User: The target is a GNAT family acetyltransferase from Lachnospiraceae.

Target sequence: MVQRKDLLHLSFYEKSPYLGSDGPLRYRIEKSEEGEDDAKKKVMKVTIWPGPFSFDKTPEEKMSSVNFEFKEEALDEIAKWISEKSSEMKES

Starting antibody Fv: VH: EVKLQESGPSLVKPSQTLSLTCSVTGDSRGKNLISWIRQFPGNRLEYMGFVTIDGYRKYNPSLKSRISITRDTSKNQYYLDLNSVTTEDTAVYYCANYPLEYWGQGTTVTVSS VL: DIELTQSPATLSVTPGNSVSISCRASQSLKDSNGDDDLFWYQQKSHESPRLLIKYASELESGIPSRFSGSGSGTDFTLSINSVETEDLAVYFCQQDGTDIDTFGGGTKLEIK

Backbone model:
């Protein structure tokens, strides 16, 4: 299970992607953008995939991504979402 | 939660390369970004640089031509190489996680003939 | 390069009294999220630095509540309320902005 305390302060994600795992689930949290031109906004892109391989070694078709708002409160939502996906993966 | 431990030689001769290892254990928060910091005689702290788990590196400009920070993620080890050392590089060397929350105990390196 | 200037360089205090340590930055420490990337550390003799305060004012878990941080932008203060004898140490501020991190020169707290 991933809890909010397992994730860093929002300021970290300005500097670097975060890589973590929960059992067989791997995840990456990174700063990204969505929208076009004047409507571009900063988001946190969360990618999950089944292990054991790293992000760079895993085929894209095994990955799922969701965008969250780039704000501190979204990290609680991210922790919950990753935990739900981790539980679903273990049930299979 | 996170433990860091520095290791390497305590004595290095001028003009040689100083090579240190940081071993990290604990949760993934401690492994996503590792910094090297040194403390000179007289207490002054100098941030040397960092490496991220994705391999991104950033170095203090004062050290840029001499410093290399690398990692081996399979071993949870992070490495500092400082080339062409002089007696002015004598210091206590620390590794720490982000945001410098957990520090190793430090390792004293003396540069002397 | 962001310079951090600490003052005073040395403080001498009787236990039970309070002290304040100043850290001034050569430019604003606000990041793009509006947070102040300023941190405070305590270093006792022969020990590694110990994190006290994160993001200018957030107390690190396990640190006594007599320690507090305040300030914003370029002016920051570490306050120690009712100083105890074990607070004998050197105190450092540190910035973690978009450039390479820098540390203040330190403030030595002596106990009378």
């Amino acid at each position: 299970m991933v809890q909010r305390k397992d994730l860093l302060h929002l300021s970290f994600y300005e500097k670097s992607p975060y890589l973590g795992s929960d059992g067989p689930l791997r995840y990456r949290i990174e700063k990204s953008e969505e929208g076009e031109d004047d409507a571009k906004k900063k988001v946190m892109k969360v990618t999950i995939w089944p292990g054991p391989f790293s992000f760079d070694k895993t085929p894209e078709e095994k990955m799922s991504s969701v965008n969250f708002e780039f704000k501190e409160e979204a990290l609680d939502e991210i922790a919950k979402w990753i935990s739900e996906k981790s539980s679903e993966m273990k049930e299979s | 939660e996170v433990k860091l431990q520095e290791s390497g030689p305590s004595l290095v001769k001028p003009s040689q390369t100083l090579s240190l290892t940081c071993s990290v254990t604990g949760d993934s928060r401690g492994k996503n970004l590792i910094s090297w910091i040194r403390q000179f005689p007289g207490n002054r702290l100098e941030y040397m640089g960092f490496v991220t788990i994705d391999g991104y590196r950033k170095y203090n400009p004062s050290l840029k031509s001499r410093i290399s920070i690398t990692r081996d993620t399979s071993k949870n080890q992070y490495y500092l190489d400082l080339n062409s050392v002089t007696t002015e590089d004598t210091a206590v060397y620390y590794c720490a996680n982000y945001p410098l929350e957990y520090w190793g105990q430090g390792t004293t390196v003396t540069v002397s003939s | 390069d962001i310079e951090l200037t600490q003052s005073p360089a040395t403080l001498s205090v009787t236990p039970g009294n309070s002290v304040s340590i100043s850290c001034r930055a050569s430019q604003s420490l606000k990041d793009s999220n509006g947070d102040d990337d300023l941190f405070w550390y305590q270093q006792k003799s022969h020990e590694s630095p110990r994190l006290l305060i994160k993001y200018a004012s957030e107390l690190e878990s396990g640190i006594p509540s007599r320690f507090s941080g305040s300030g914003s932008g370029t002016d920051f203060t570490l306050s120690i309320n009712s100083v105890e004898t074990e607070d004998l140490a050197v105190y450092f501020c540190q910035q973690d902005g978009t450039d390479i991190d820098t540390f203040g020169g330190g403030t030595k707290l002596e106990i009378k």

Advisor: Every structure here, and every gain or loss in binding, is a computed estimate rather than a measurement.

User: Numbering each chain sequentially, with H: and L: for the binder's heavy and light chains and no prefix for the target, what is the net effect of H:N32→Q + L:D31→N + L:D96→N?

Advisor: A predicted net gain, so this becomes the template for further changes. In CDR-H1, the longer H:Q32 keeps the hydrogen bond to the L19 backbone and still rests against F12 and Y18. The light-chain changes remove two negative charges, giving up L:D31's hydrogen bond to S11 and L:D96's salt bridge with K15, while the L:T98 backbone picks up K15. With so much lost, the contacts do not explain the gain.

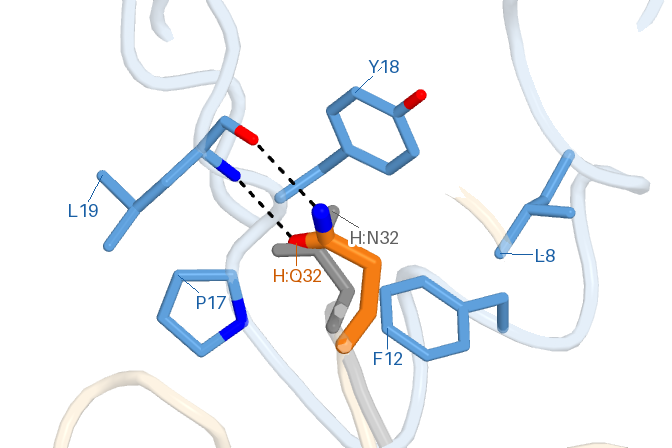
H:N32→Q beside F12, Y18 and L19, with the old side chain gray, the new one orange and target residues blue. Here and below, any dashes link polar atoms that lie close in one sampled model; only those that persist from model to model count as bonds in the text.

User: Tighter or looser binding after L:S32→D + L:S57→T + L:N96→D?

Advisor: Tighter, by prediction, and this is the new template. Restoring aspartate at L:96 in CDR-L3 restores the K15 salt bridge, and hydrogen bonds form from H:S28 to Y18 and from L:N31 to S11. These plausibly outweigh placing L:D32 near the similarly charged E14. L:57 has no stable contact before or after.

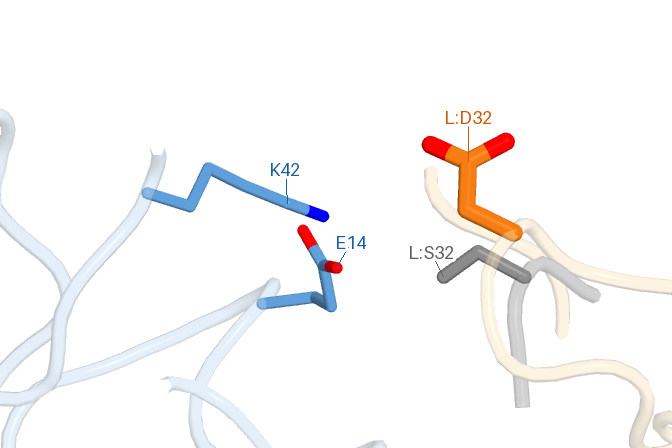
L:S32→D with E14 and K42.

User: What would you expect from H:L33→F + H:F50→R + L:D96→Y?

Advisor: Expect much weaker binding. No reliable bound structure emerges, so any explanation rests on the template. There, H:L33 lies against F12, where a larger ring may not fit. Tyrosine at L:96 cannot form a salt bridge with K15, and arginine at H:50 may add positive charge near that lysine.

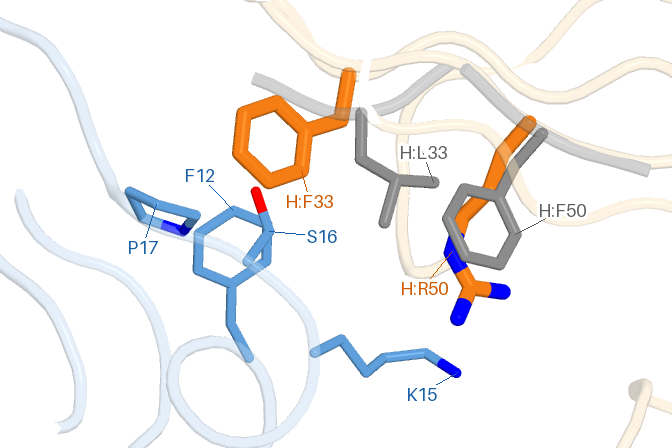
H:L33→F + H:F50→R overlaid on the template's pose, near F12, K15 and S16.

User: Verdict on H:F50→L + L:D37→A + L:Y55→L?

Advisor: Strongly detrimental in the prediction, which cannot place this variant with confidence. In the template, L:Y55 of CDR-L2 both touches and hydrogen-bonds to H9, and leucine offers neither its ring nor its hydroxyl. L:D37 only grazes S11 and H:F50 has no stable contact, though either might support the surrounding loops.

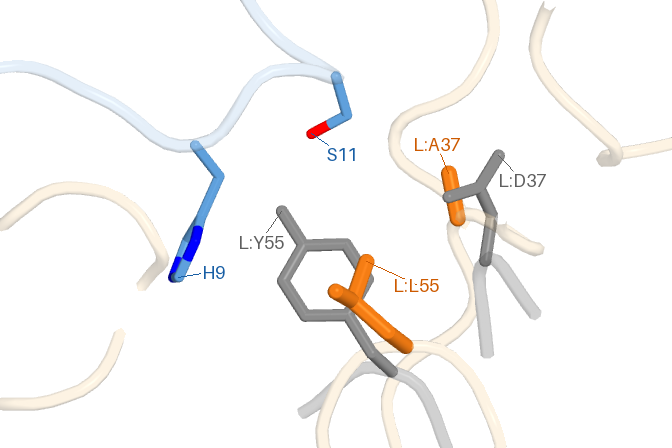
L:Y55→L + L:D37→A beside H9 and S11.

User: Would H:S28→N + H:T52→I + L:Y55→W be worth keeping?

Advisor: No, predicted binding declines sharply. The binder shifts on the target: H:28 trades its hydrogen bond to Y18 for one to D6, and H:52 moves from S16 to Y18. L:W55 stays against H9 and bonds to S11, but H:R29 loses its contacts with D6 and L8 and its backbone bond to Y18. The new contacts apparently do not compensate for dislodging CDR-H1.

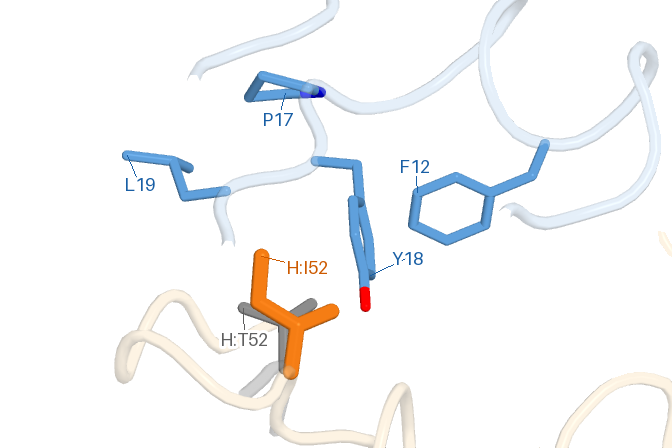
H:T52→I near P17, Y18 and L19, with the template overlaid on the variant's pose.

User: How does H:G30→A + H:T52→S + H:Y56→N affect the thermodynamic favourability of binding?

Advisor: The computed favourability goes up, and this becomes the template. In CDR-H2, H:S52 hydrogen-bonds to S16, which threonine only leaned against. H:N56 brushes K15, S16 and P17, where tyrosine had no stable contact, and H:30 stays off the target. Although the H:R29 backbone lets go of Y18, the light chain gains hydrogen bonds to H9, S11 and K15. Smaller polar residues may let the binder settle better, but no single change can take the credit.

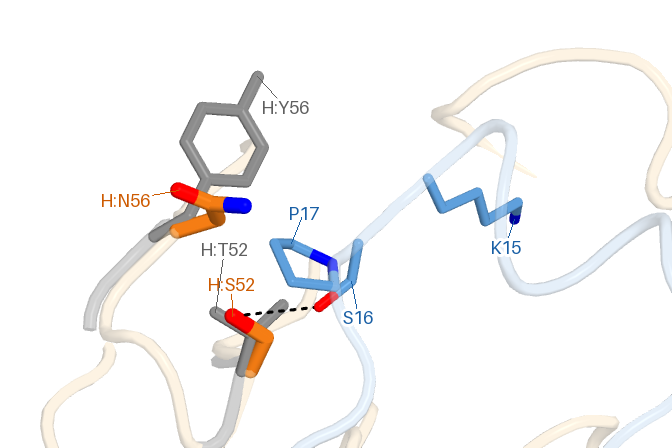
H:T52→S + H:Y56→N alongside K15, S16 and P17.

User: What is the net effect of H:R29→N + L:D32→Y + L:N33→Y?

Advisor: A large predicted loss. H:N29 keeps the bond to the K5 backbone and bonds to Y18, but no longer lies along D6 and Y18 as the long arginine does. In CDR-L1, the tyrosines remove the salt bridge that L:D32 makes with K42 in this template, and L:N33's bond to the E72 backbone. A new contact between L:Y33 and F70 seems a poor exchange.

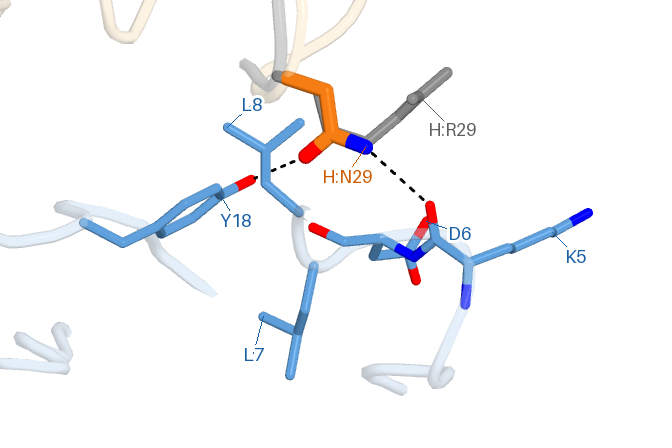
H:R29→N among K5, D6, L8 and Y18.

User: Tighter or looser after H:Q32→I + L:D37→Y + L:T98→E?

Advisor: Far looser, as modelled, with no dependable structure to inspect. Isoleucine lacks the amide that suits H:Q32 to the L19 backbone, and tyrosine puts a bulky ring where L:D37 bonds to S11. L:T98 binds K15 through its backbone, so the effect of glutamate there is harder to infer.

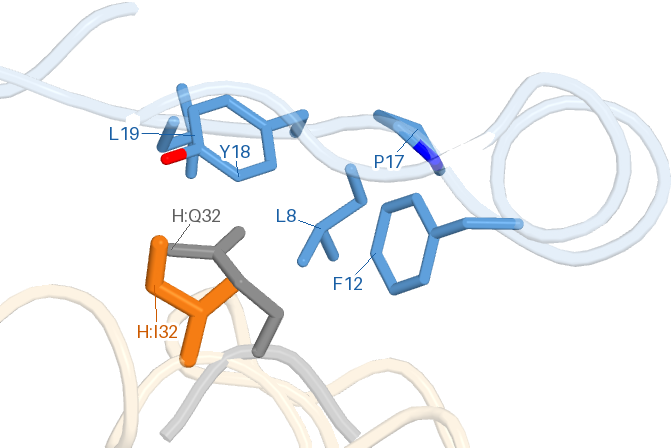
H:Q32→I with L8, F12, Y18 and L19.

User: What would you expect from H:F50→L + H:S52→R + L:D35→E?

Advisor: Expect weaker binding. H:R52 reaches the K15 backbone but gives up serine's hydrogen bond to S16, and H:50 loses its faint contact with K15. L:E35 still bonds to H9 without nestling against it. Despite some light-chain gains, the salt bridge from H:D54 to R28 and the bond from H:Y98 to the F12 backbone both disappear, suggesting that the heavy-chain loops fit less well.

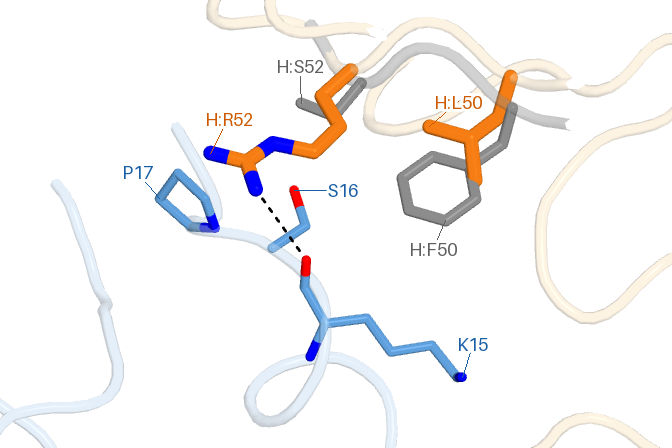
H:S52→R + H:F50→L near K15, S16 and P17.

User: Verdict on H:S28→W + H:Q32→W + H:Y98→M?

Advisor: Predicted to be highly detrimental, and the binding arrangement is uncertain. Two tryptophans replace polar residues that bond to Y18 and the L19 backbone, probably crowding that patch. In CDR-H3, H:Y98 lies against F12 and K15 and bonds to the F12 backbone, a combination methionine is unlikely to reproduce.

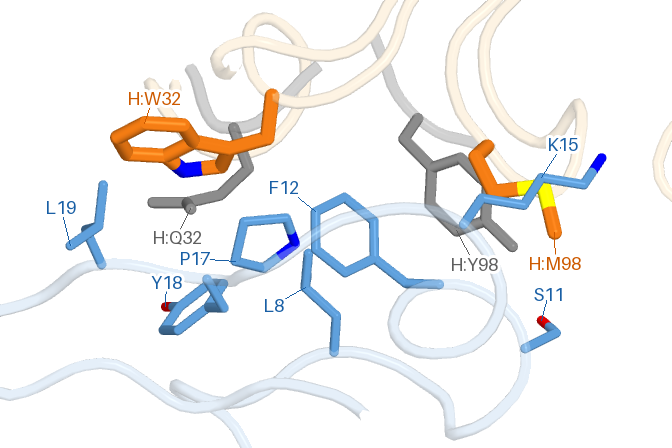
H:Q32→W + H:Y98→M around F12, K15, Y18 and L19.

User: If H:Q32→P + L:D35→S + L:Y55→S were adopted, would it be worth keeping?

Advisor: No, modelled binding falls steeply, and no convincing complex forms. Proline removes the H:Q32 amide and may distort CDR-H1. L:D35 and L:Y55 both sit against H9 in the template, so shrinking the pair probably leaves that histidine poorly covered.

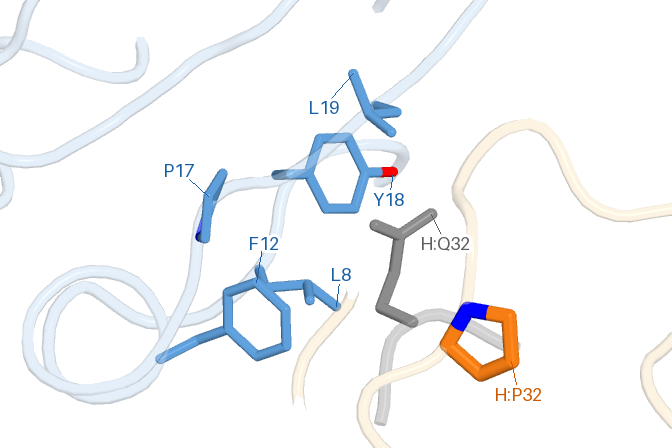
H:Q32→P facing L8, F12, Y18 and L19.

User: What happens to the favourability of binding with H:Q32→K + H:L33→V + L:D99→T?

Advisor: It is computed to drop a long way, with no trustworthy placement of the binder. Judging from the template, lysine brings a charge into the largely nonpolar patch of L8, F12 and Y18, while valine may fall short of H:L33's contacts with F12 and K15. L:D99 only skims K15, though its charge may help.

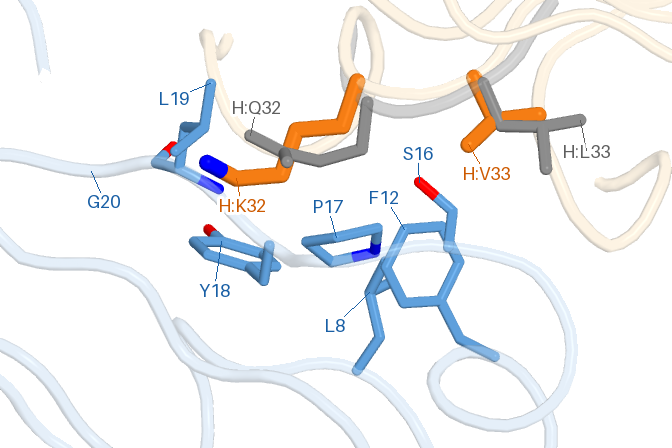
H:Q32→K + H:L33→V overlaid on the template's pose, with L8, F12 and Y18.

User: And the net effect of H:F50→L + H:S52→N + L:D96→E?

Advisor: A large net loss in predicted binding. L:E96 keeps the K15 salt bridge and L:D37 adds another, but the binder shifts. H:52 loses its bond to S16, H:50 its slight touch on K15, and H:S28 its bond to Y18, while H:R29 and H:Q32 leave L8. Pairing charges with K15 seems insufficient when the heavy chain is displaced.

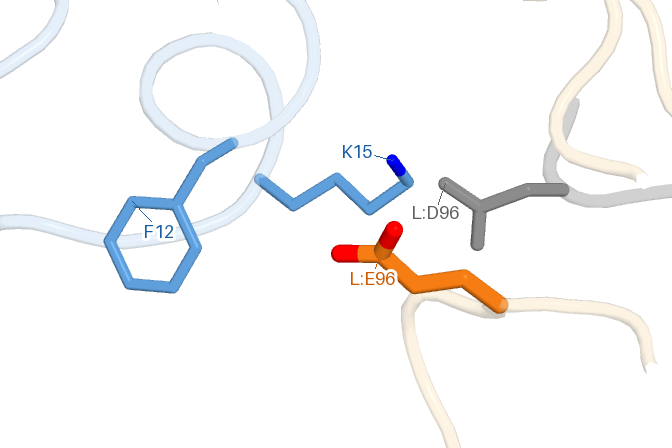
L:D96→E beside F12 and K15.

User: Tighter or looser with H:Y98→P + L:N33→P + L:D99→G?

Advisor: Much looser, the prediction says. H:P98 still touches F12 but loses tyrosine's bond to the F12 backbone and its contact with K15. L:P33 meets L10 and F70 without bonding to E72, and L:G99 is out of reach of K15. Bonds from H:S52 to S16 and from L:N31 and L:D37 to S11 also vanish, although L:Y55 gains one to S11. Proline and glycine alter backbone flexibility, which could explain such widespread effects.

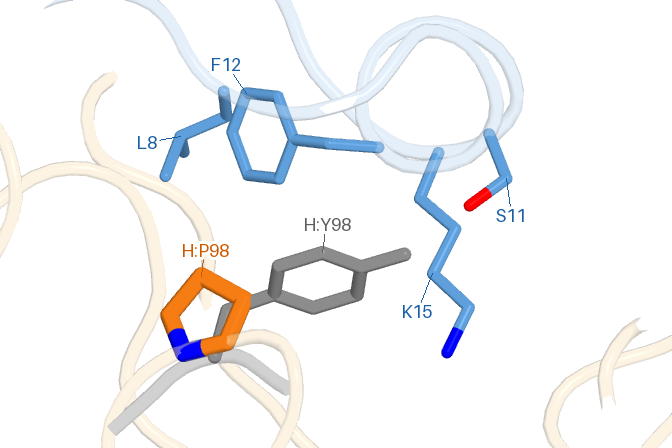
H:Y98→P with S11, F12 and K15.

User: What would you expect from a trial of H:Q32→L + H:N56→M + L:D37→H?

Advisor: Expect far weaker binding. H:L32 stays against F12 and Y18, and its backbone bonds to S16, but the L19 bond and L8 contact are gone. Nearby, H:S28 releases Y18, and H:R29 leaves D6 and L8. H:M56 gains firmer contact with K15, while L:H37 loses the bond to S11. Nonpolar contact appears not to replace these hydrogen bonds.

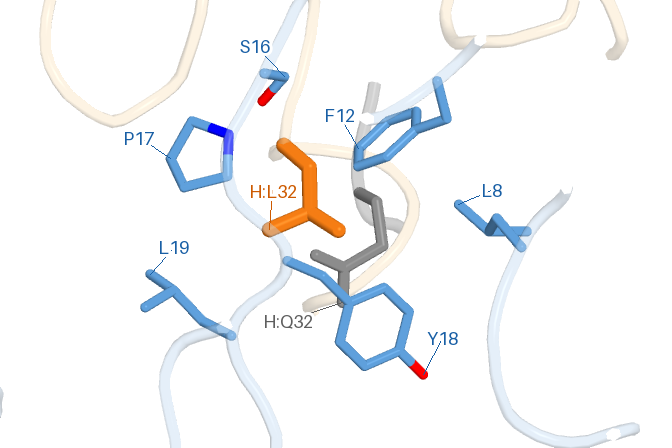
H:Q32→L among F12, S16, Y18 and L19.

User: Which design is best overall, and what does this target want from a binder?

Advisor: The template from the sixth trial, predicted to bind far better than the start. It carries H:G30→A + H:N32→Q + H:T52→S + H:Y56→N + L:D31→N + L:S32→D + L:S57→T.

Its sequence: VH: EVKLQESGPSLVKPSQTLSLTCSVTGDSRAKQLISWIRQFPGNRLEYMGFVSIDGNRKYNPSLKSRISITRDTSKNQYYLDLNSVTTEDTAVYYCANYPLEYWGQGTTVTVSS VL: DIELTQSPATLSVTPGNSVSISCRASQSLKNDNGDDDLFWYQQKSHESPRLLIKYATELESGIPSRFSGSGSGTDFTLSINSVETEDLAVYFCQQDGTDIDTFGGGTKLEIK

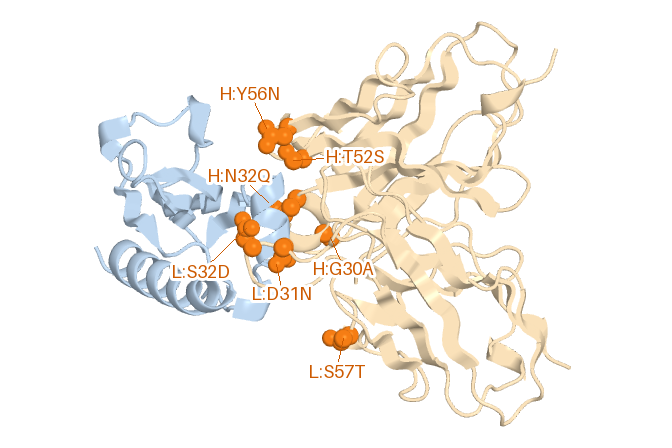
The whole final complex, with the target pale blue, the binder pale orange and side chains that differ from the start as orange spheres.

Because the changes come in groups, preferences at single positions are inferences. On the heavy chain, the predictions favor side chains that cover L8, F12, Y18 and L19 while supplying hydrogen bonds: a small hydroxyl at H:28, a long arginine at H:29, an amide at H:32 and tyrosine at H:98. Aliphatic H:L33 and H:I53 complete that cover, with a small H:S52 for S16 and an acidic H:D54 for R28.

On the light chain, they favor L:D35 and L:Y55 around H9, short polar groups at L:31 and L:37 for S11, and L:N33 against L10 and the E72 backbone. L:D32 pairs with K42, and L:D96 and L:D101 with K15, although one improved design does without the L:96 salt bridge.

The predictions disfavor combinations that replace the H:32 amide, enlarge H:52, put proline into contact loops or exchange the aromatics at H:50, H:98 and L:55. Above all, they favor keeping CDR-H1 seated on L8 and Y18 over collecting new contacts elsewhere.